# Designing a minibinder against UPF0102 protein A2W14_03530

The target was UPF0102 protein A2W14_03530.

Target sequence: MTKSQNKTTGKIGEDLAASYLKDKGYEILDRNWGNKWGEVDIIGKDKETIVFVEVKTKVGYLFGTPEEMVGFKKLSQIQKIAAFYLPAENSPKRIDVVAIVLSPDLTPERINHYQAVY

Starting binder sequence: PASEEERTREALREALEHLENNAGGIIYLFALVRYMERAPFVSRRNRAALRRLRERLRAFLRQGVFEEQFGQDSREKRELRREVLAVLREVLRE

A model of the two together, with the target as the first chain:
């Protein structure tokens, strides 16, 4: 995948993840929210819990699954960013992953949602 | 400013402290093991152990969504987690 195709695939995956979460009853609070440490793809609310979501998207399964592409540094970065999101709020906070495989025509083939991965 | 090795050791120390109070999902453990497997200061012996653990974690991920999404805490998952922590503690001492 080229860098340009990866960015397009990532945008499609992020939109699919947001729709998927909305269909599950999550409220979408922010997208691509961040600070000097980086960005979180989607911030949502699952009942009372503020959920920070990393979205990983691949076309097909060549060279592994999107779950395998989740980086350790990225999860640590999201945890740090979460500490600064609504700091006066005492809602519980959770880090989730949404892993998406697209068919070659860029339609969703698989969407898996992993809760509380951190 | 800290060297890359020093930053990697600090990241490992913080991760181990986090895992003392949090179970961590298989995705997190896989990412951590993969990250540490690549660290230059890790001995050949411990790198081999980390590689074996990474493959077991990968196989566990391939069992799929139920164990992560529904919070199942199987004996196999608990044992794998224990083994991961033991090797990572050895790595931190290197």
């Amino acid at each position: 995948m080229t860098k340009s195709q990866n960015k397009t695939t990532g945008k499609i995956g992020e939109d699919l993840a947001a729709s998927y979460l909305k269909d599950k009853g999550y409220e979408i609070l922010d997208r691509n929210w961040g600070n000097k440490w980086g960005e979180v793809d989607i911030i949502g609310k699952d009942k009372e819990t503020i959920v920070f979501v990393e979205v990983k998207t691949k076309v097909g399964y060549l060279f592994g699954t999107p779950e395998e592409m989740v980086g350790f540094k990225k999860l640590s970065q999201i945890q740090k960013i979460a500490a600064f999101y609504l700091p006066a709020e005492n809602s519980p906070k959770r880090i989730d992953v949404v892993a998406i495989v697209l068919s070659p025509d860029l339609t969703p083939e698989r969407i898996n949602h992993y809760q509380a991965v951190y | 400013p800290a060297s890359e090795e020093e930053r990697t050791r600090e990241a490992l120390r913080e991760a181990l402290e986090h895992l003392e109070n949090n179970a961590g999902g298989i995705i997190y453990l896989f990412a951590l093991v993969r990250y540490m497997e690549r660290a230059p200061f890790v001995s050949r012996r411990n790198r081999a152990a980390l590689r074996r653990l990474r493959e077991r974690l990968r196989a566990f991920l391939r069992q799929g969504v139920f164990e992560e999404q529904f919070g199942q805490d199987s004996r196999e998952k608990r044992e794998l987690r224990r083994e991961v922590l033991a090797v990572l503690r050895e790595v931190l001492r290197e």

All structures and binding changes described here were computed predictions, not measurements.

## 1. p.Leu32Phe

The first swap put an aromatic ring on binder helix 2, where Leu32 had rested against target Phe72. Predicted binding was weaker, and the starting design was retained. Phe32 still met target Phe72, and binder Leu12 now reached it too. The extra contact did not help, perhaps because the rigid ring fitted this space less comfortably than leucine.

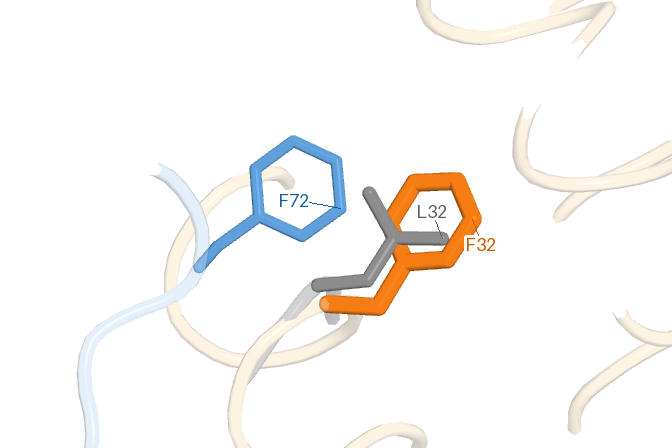
Close-up of p.Leu32Phe, with the old side chain in gray, the new one in orange and target Phe72 in blue. Here and below, any dashes link polar atoms that lie close in one sampled model; only those that persist from model to model count as bonds in the text.

## 2. p.Glu68Gln and p.Gln69Leu

In binder helix 4, Glu68 had only grazed target Gln115, and Gln69 had brushed target His113. Swapping both left predicted binding about the same, and neither swap was kept. Gln68 lightly touched the target strand from Ile111 to Tyr114, while Leu69 found no lasting partner. Such marginal contacts probably contributed little.

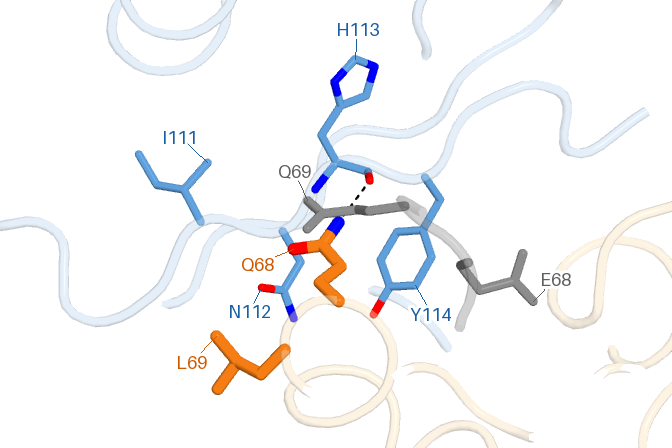
The p.Glu68Gln and p.Gln69Leu swaps near target Ile111 to Tyr114, with the old binder overlaid on the new pose.

## 3. p.Gln69Lys

Binder Gln69, at the fringe of target His113, was next given a positive charge. The calculation had no real preference, so glutamine stayed. Lys69 lay against target Ala116, a nonpolar side chain that presumably offered its charge nothing.

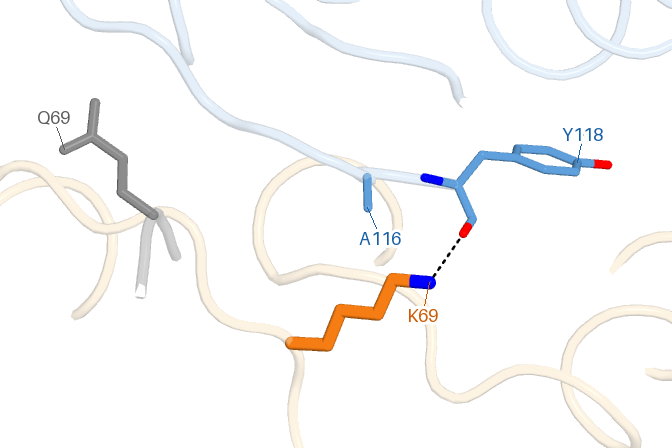
The p.Gln69Lys swap with target Ala116 and Tyr118, the old binder superimposed on the new pose.

## 4. p.Val65Ile

Val65 in binder helix 4, which had no stable contact with the target, was lengthened by one carbon. Predicted binding was essentially unchanged, and the swap was dropped. Ile65 reached target Asn112, but placing a hydrocarbon against this polar residue apparently added little.

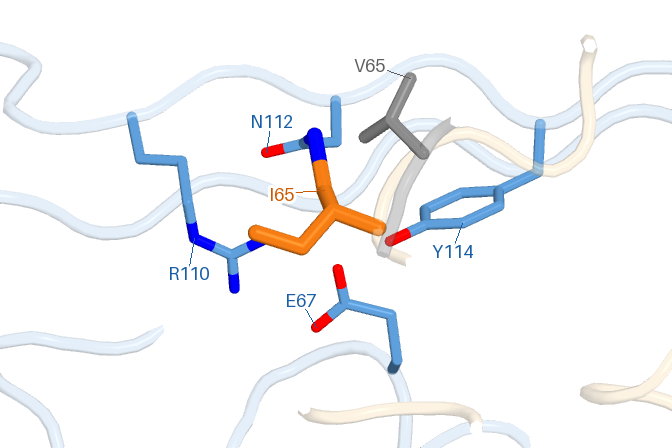
The p.Val65Ile swap among target Glu67, Arg110, Asn112 and Tyr114.

## 5. p.Val33Ala and p.Val65Pro

This mutant replaced binder Val33 in helix 2 and Val65 in helix 4, neither of which had consistently touched the target. It was a better predicted binder and became the best design so far.

Pro65 settled against target Asn112, while Ala33 stayed out of the interface. Isoleucine had reached Asn112 without benefit, so that contact alone seemed an unlikely explanation. Proline's ring may have fixed the local backbone, or the smaller alanine may have adjusted packing within the binder. The two effects could not be separated.

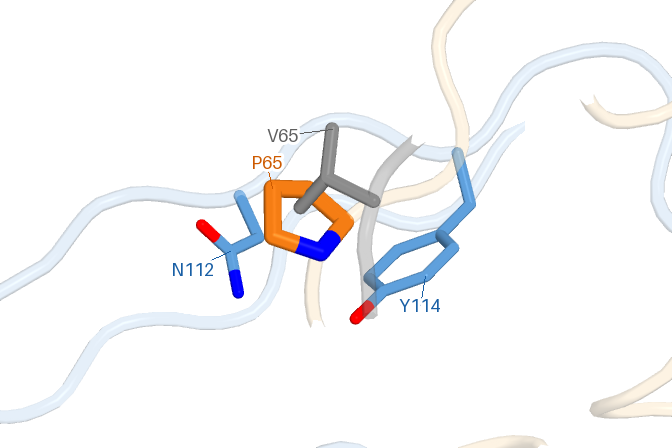
The p.Val65Pro swap beside target Asn112 and Tyr114.

## 6. p.Ala15Leu and p.Ala31Ser

Binder Ala15 in helix 1 and Ala31 in helix 2 both lay against target Phe72. Enlarging them together made predicted binding far weaker, and the mutant was discarded. Leu15 still touched Phe72. Ser31 contacted target Gly71 and Phe72 and hydrogen-bonded to the backbone of target Val70 and Phe72. These contacts did not explain the loss, although crowding around the ring was a possibility.

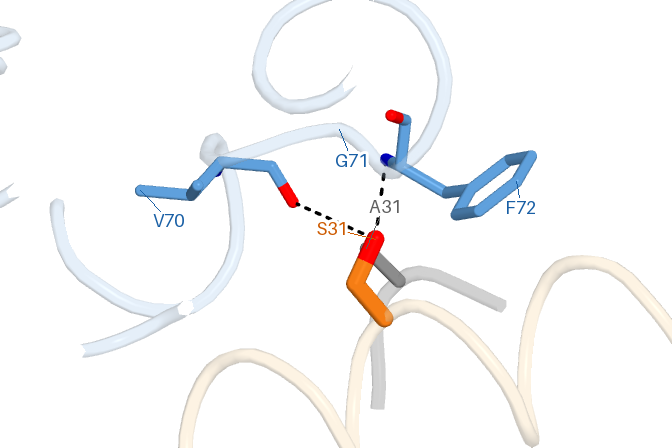
The p.Ala31Ser swap with target Val70, Gly71 and Phe72.

## 7. p.Phe30Ile

Phe30 in binder helix 2, whose ring leaned on target Glu68, became a branched aliphatic residue. The calculation disfavored the swap, so phenylalanine remained. Ile30 had no steady hold on the target, though binder Leu61 gained contact with target Tyr114. Isoleucine probably could not replace the broad, flat surface that the ring had offered Glu68.

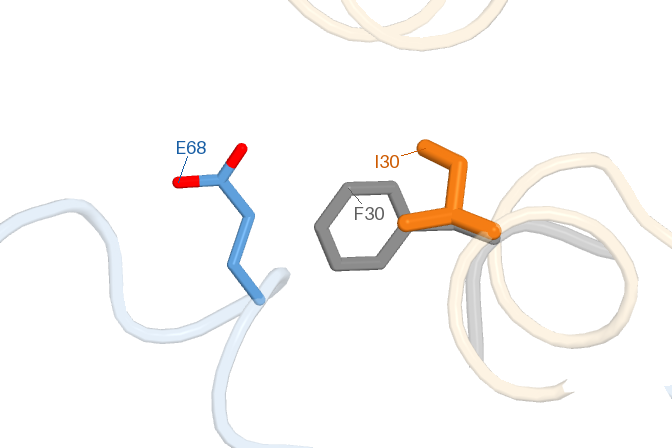
The p.Phe30Ile swap beside target Glu68.

## 8. p.Ala31Ser

Binder Ala31, next to target Phe72, was now changed to serine alone. Predicted binding was stronger, and Ser31 joined Ala33 and Pro65 in the best design so far.

Ser31 nestled against target Gly71 and Phe72 and hydrogen-bonded to the Phe72 backbone. Binder His18 also gained a hydrogen bond to the backbone of target Tyr118. Serine likely suited this spot because it could satisfy a backbone polar group with little added bulk. The comparison also implicated Leu15 in the large predicted loss of mutant 6, which differed from this one only there.

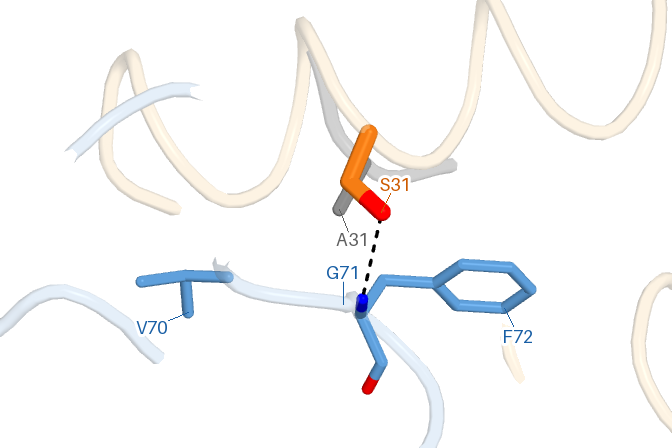
Target Val70, Gly71 and Phe72 around the p.Ala31Ser swap.

## 9. p.His18Tyr and p.Tyr35Leu

His18 in binder helix 1 had rested on target Tyr118 and bonded to its backbone, while Tyr35 in helix 2 had covered target Phe72 and Lys73. The double mutant was a poorer predicted binder and was set aside.

Tyr18 kept the packing without the hydrogen bond, and Leu35 reached only Phe72. Binder Ser31 lost its backbone bond, and a salt bridge that had by then formed between binder Glu14 and target Lys80 disappeared. New contacts from binder Ile27, Arg34 and Leu61 apparently did not compensate.

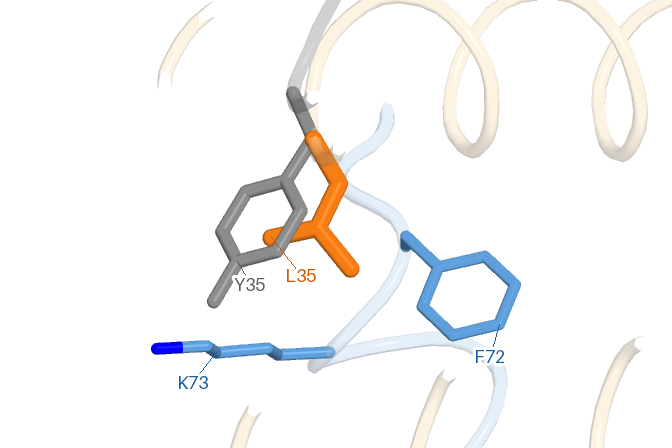
The p.Tyr35Leu swap with target Phe72 and Lys73.

## 10. p.Ala23Pro and p.Leu88Ile

Neither Ala23, in a binder loop, nor Leu88, in helix 5, had a regular partner on the target. Predicted binding weakened with these swaps, and both were dropped. The new residues also stayed clear of the target, yet the bridge from binder Glu14 to target Lys80 was lost. An indirect effect on the binder's shape was plausible, but the contacts did not reveal its source.

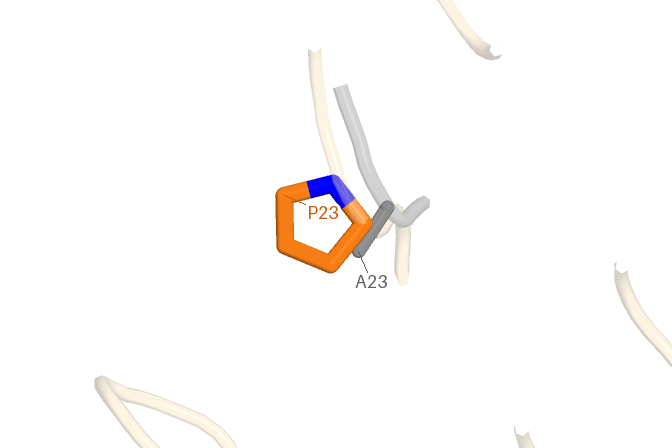
The p.Ala23Pro swap, with no target residue near enough to draw.

## 11. p.Arg34Lys and p.Gln69Asp

Arg34 in binder helix 2 had hydrogen-bonded to the backbone of target Glu68, whereas binder Gln69 by now had no persistent contact. The mutant was about equal as a predicted binder and was not adopted. Lys34 preserved the bond, suggesting that either long, basic donor could serve, and Asp69 remained unengaged. Binder His18 lost its bond to target Tyr118 with no evident net cost.

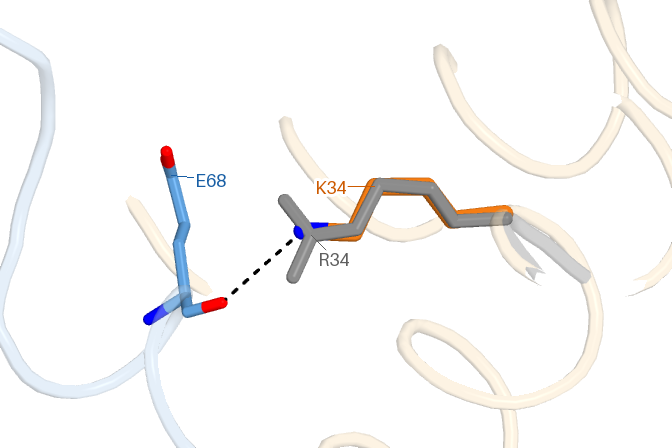
The p.Arg34Lys swap next to target Glu68.

## 12. p.His18Tyr

This mutant changed only binder His18, which had both packed against target Tyr118 and bonded to its backbone. It was disfavored by the calculation, and histidine was kept.

Tyr18 retained only the packing, and binder Ser31 lost its contact with target Gly71 and its bond to Phe72. As in mutant 9, binder Ile27, Arg34 and Leu61 picked up target Val117, Val70 and Tyr114, respectively. Since mutant 11 had tolerated losing the His18 bond, the likelier problem was that the larger ring altered how the binder sat.

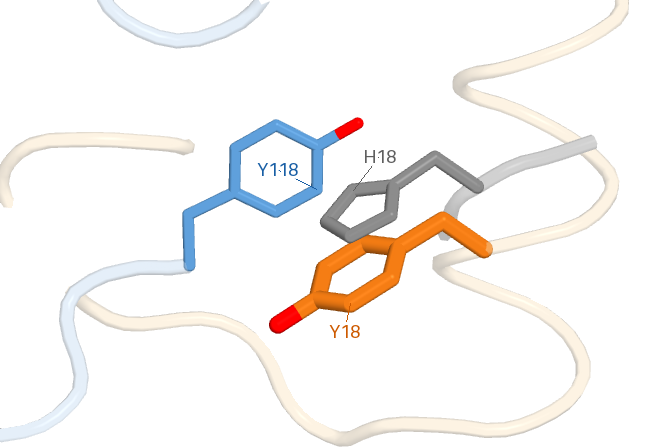
The p.His18Tyr swap beside target Tyr118.

## 13. p.Phe30Leu

Leucine took the place of binder Phe30, the ring against target Glu68. Predicted binding became much weaker, and the swap was rejected. Leu30 still touched Glu68, but the binder shifted on the target. Binder Glu14, His18 and Gly25 lost their polar links to target Lys80, Tyr118 and Val117, respectively. Together with the isoleucine result, this suggested that the aromatic shape mattered more than hydrophobicity alone.

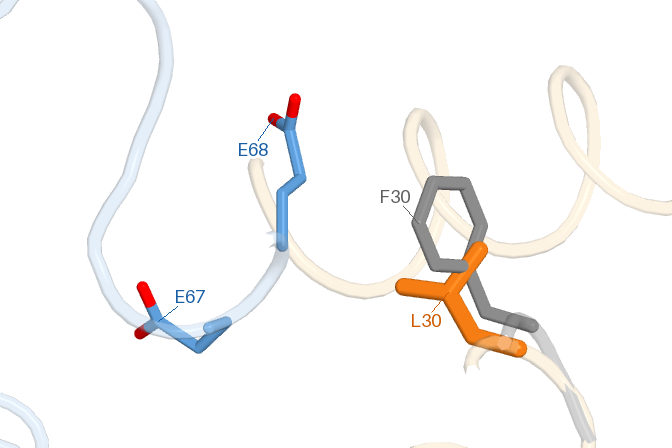
The p.Phe30Leu swap with target Glu67 and Glu68.

## 14. p.Gly25Met

Gly25, in the binder loop before helix 2, had formed a main-chain hydrogen bond with the backbone of target Val117. The methionine mutant was a far poorer predicted binder and went no further. Met25 merely skimmed target Ala116 and Val117 without that bond, and the binder's Glu14 salt bridge and Ser31 hydrogen bond also vanished. Glycine's small size and conformational freedom probably let the two backbones meet.

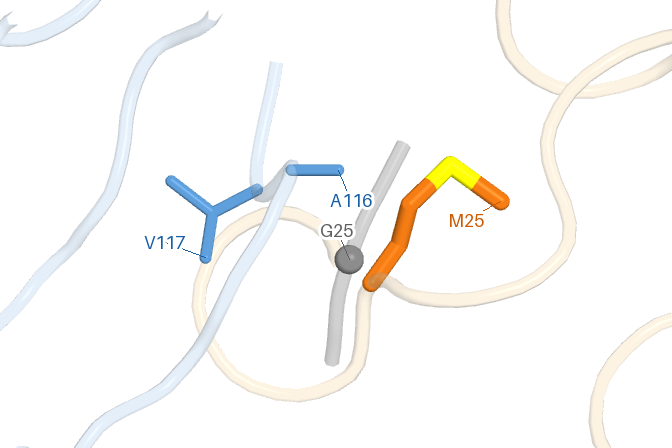
The p.Gly25Met swap near target Ala116 and Val117.

## 15. p.Gln72Ala and p.Arg75Pro

Binder Gln72, in a loop, and Arg75, in helix 5, had made no sustained contact with the target. The calculation disfavored this pair of swaps, and neither was carried forward. Ala72 and Pro75 were likewise unengaged, but binder Pro65 lost contact with target Tyr114. Proline might have disturbed helix 5 and its neighbor, although the loop swap could also have been responsible.

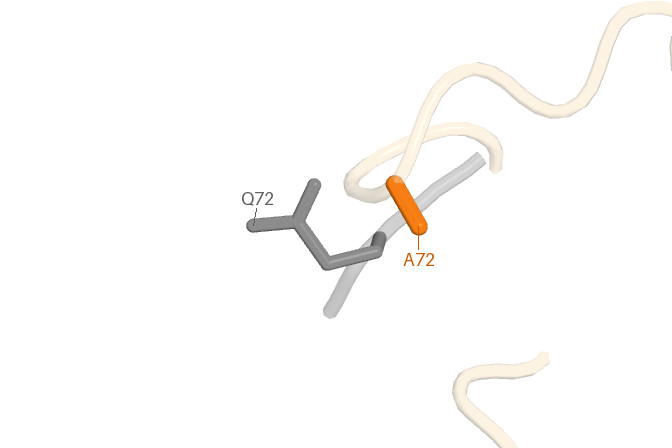
The p.Gln72Ala swap, too far from the target for any of its residues to appear.

## 16. p.Asn22Asp and p.Gly25Pro

Both swaps fell in the binder loop where Asn22 had brushed target Tyr118 and Gly25 had bonded to target Val117. Predicted binding was weaker, so the loop was left as it was.

Asp22 made no steady contact. Binder Pro25 and Ile27 pressed on Val117, but the backbone bond was gone, as with methionine. Binder His18 lost its hydrogen bond, and Tyr28 and Ser31 lost contact with target Leu75 and Gly71, respectively. Proline is rigid and lacks an amide hydrogen, which made it a plausible cause, though Asp22 could have contributed.

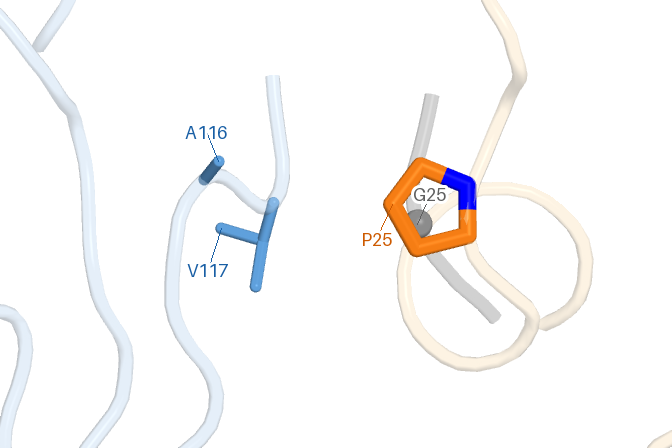
The p.Gly25Pro swap with target Ala116 and Val117.

## 17. p.Glu14Tyr and p.Pro65Lys

Glu14 in binder helix 1 had paired with target Lys80, and binder Pro65 had lain along target Asn112, His113 and Tyr114. The calculation strongly disfavored this mutant, and it was discarded.

Tyr14 traded the salt bridge for a hydrogen bond to target Gln79 and packing with Gln79 and Tyr118. Lys65 had no stable contact, and binder Ser31 lost its bond, although binder Ala11 and Arg62 reached target Phe72 and Glu68, respectively. Losing the charge pair, the strand contact or both could have explained the decline.

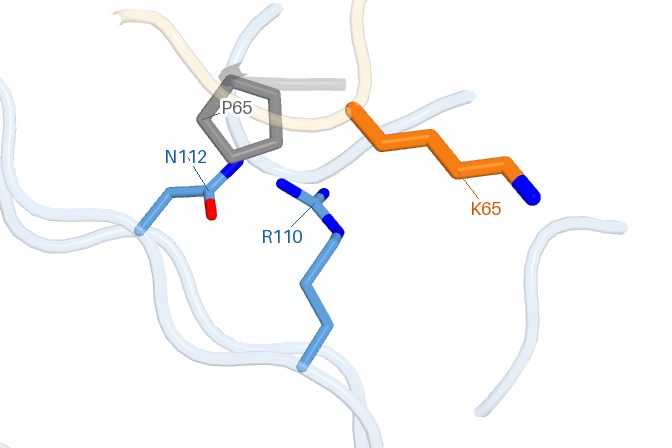
The p.Pro65Lys swap near target Arg110 and Asn112, with the old binder overlaid on the new pose.

## 18. p.Glu14Asp and p.Glu68Asp

Two binder glutamates were shortened: Glu14, the partner of target Lys80, and Glu68, which just reached target Gln115. The result was a poorer predicted binder, and both glutamates stayed. Asp68 still grazed Gln115, but Asp14 no longer engaged the target, and binder Ser31 lost its contact with target Gly71 and its bond to Phe72. Aspartate was probably too short for the salt bridge, though that swap was not tested alone.

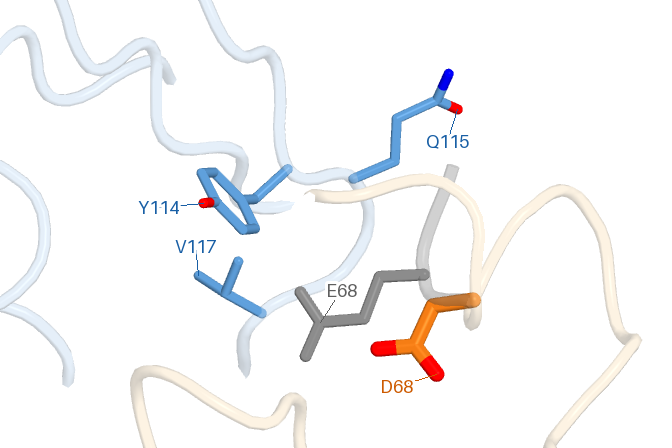
The p.Glu68Asp swap with target Tyr114, Gln115 and Val117.

## What the predictions favored

The best design overall was mutant 8, carrying p.Ala31Ser, p.Val33Ala and p.Val65Pro. Its predicted binding was far stronger than that of the starting design, and its interface was modelled with confidence.

Final binder sequence: PASEEERTREALREALEHLENNAGGIIYLFSLARYMERAPFVSRRNRAALRRLRERLRAFLRQGPFEEQFGQDSREKRELRREVLAVLREVLRE

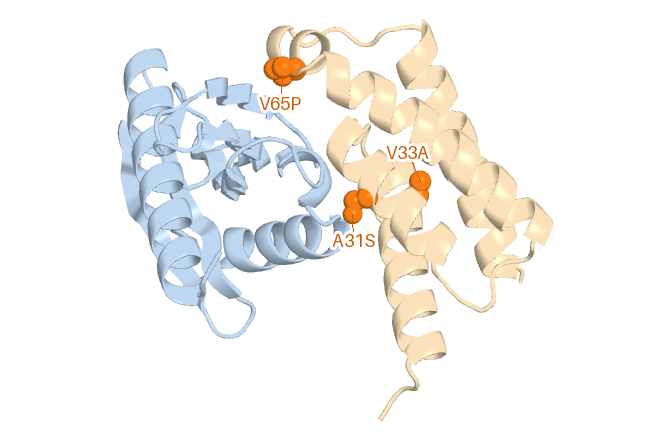
The whole final complex, with the target in pale blue, the binder in pale orange and side chains that differ from the start as orange spheres.

Binder helix 2 carried much of the interface. Its Tyr28, Ser31, Leu32 and Tyr35, with Ala15 from helix 1, surrounded target Phe72. Here the predictions favored a small residue at binder position 15, a small hydrogen-bonding one at 31 and leucine over phenylalanine at 32. Against target Glu68, they favored an aromatic ring at binder position 30 and accepted arginine or lysine at 34. Binder Arg58 formed a salt bridge with that glutamate, and binder Ile27 contacted target Glu67, Val70, Val97 and Tyr114, but neither was varied.

Around this core, the predictions favored glycine at binder position 25 for backbone pairing with target Val117, and histidine over tyrosine at 18 beside target Tyr118. Support for binder Glu14 opposite target Lys80, and for Pro65 on the target strand, came only from double swaps.

The changes to avoid, by these predictions, were added bulk at binder positions 15, 18, 25 and 32, and aliphatic replacements at 30. Pairs that put proline at 23 or 75 were also disfavored despite lying outside the interface, whereas mutants that varied position 69 made little difference.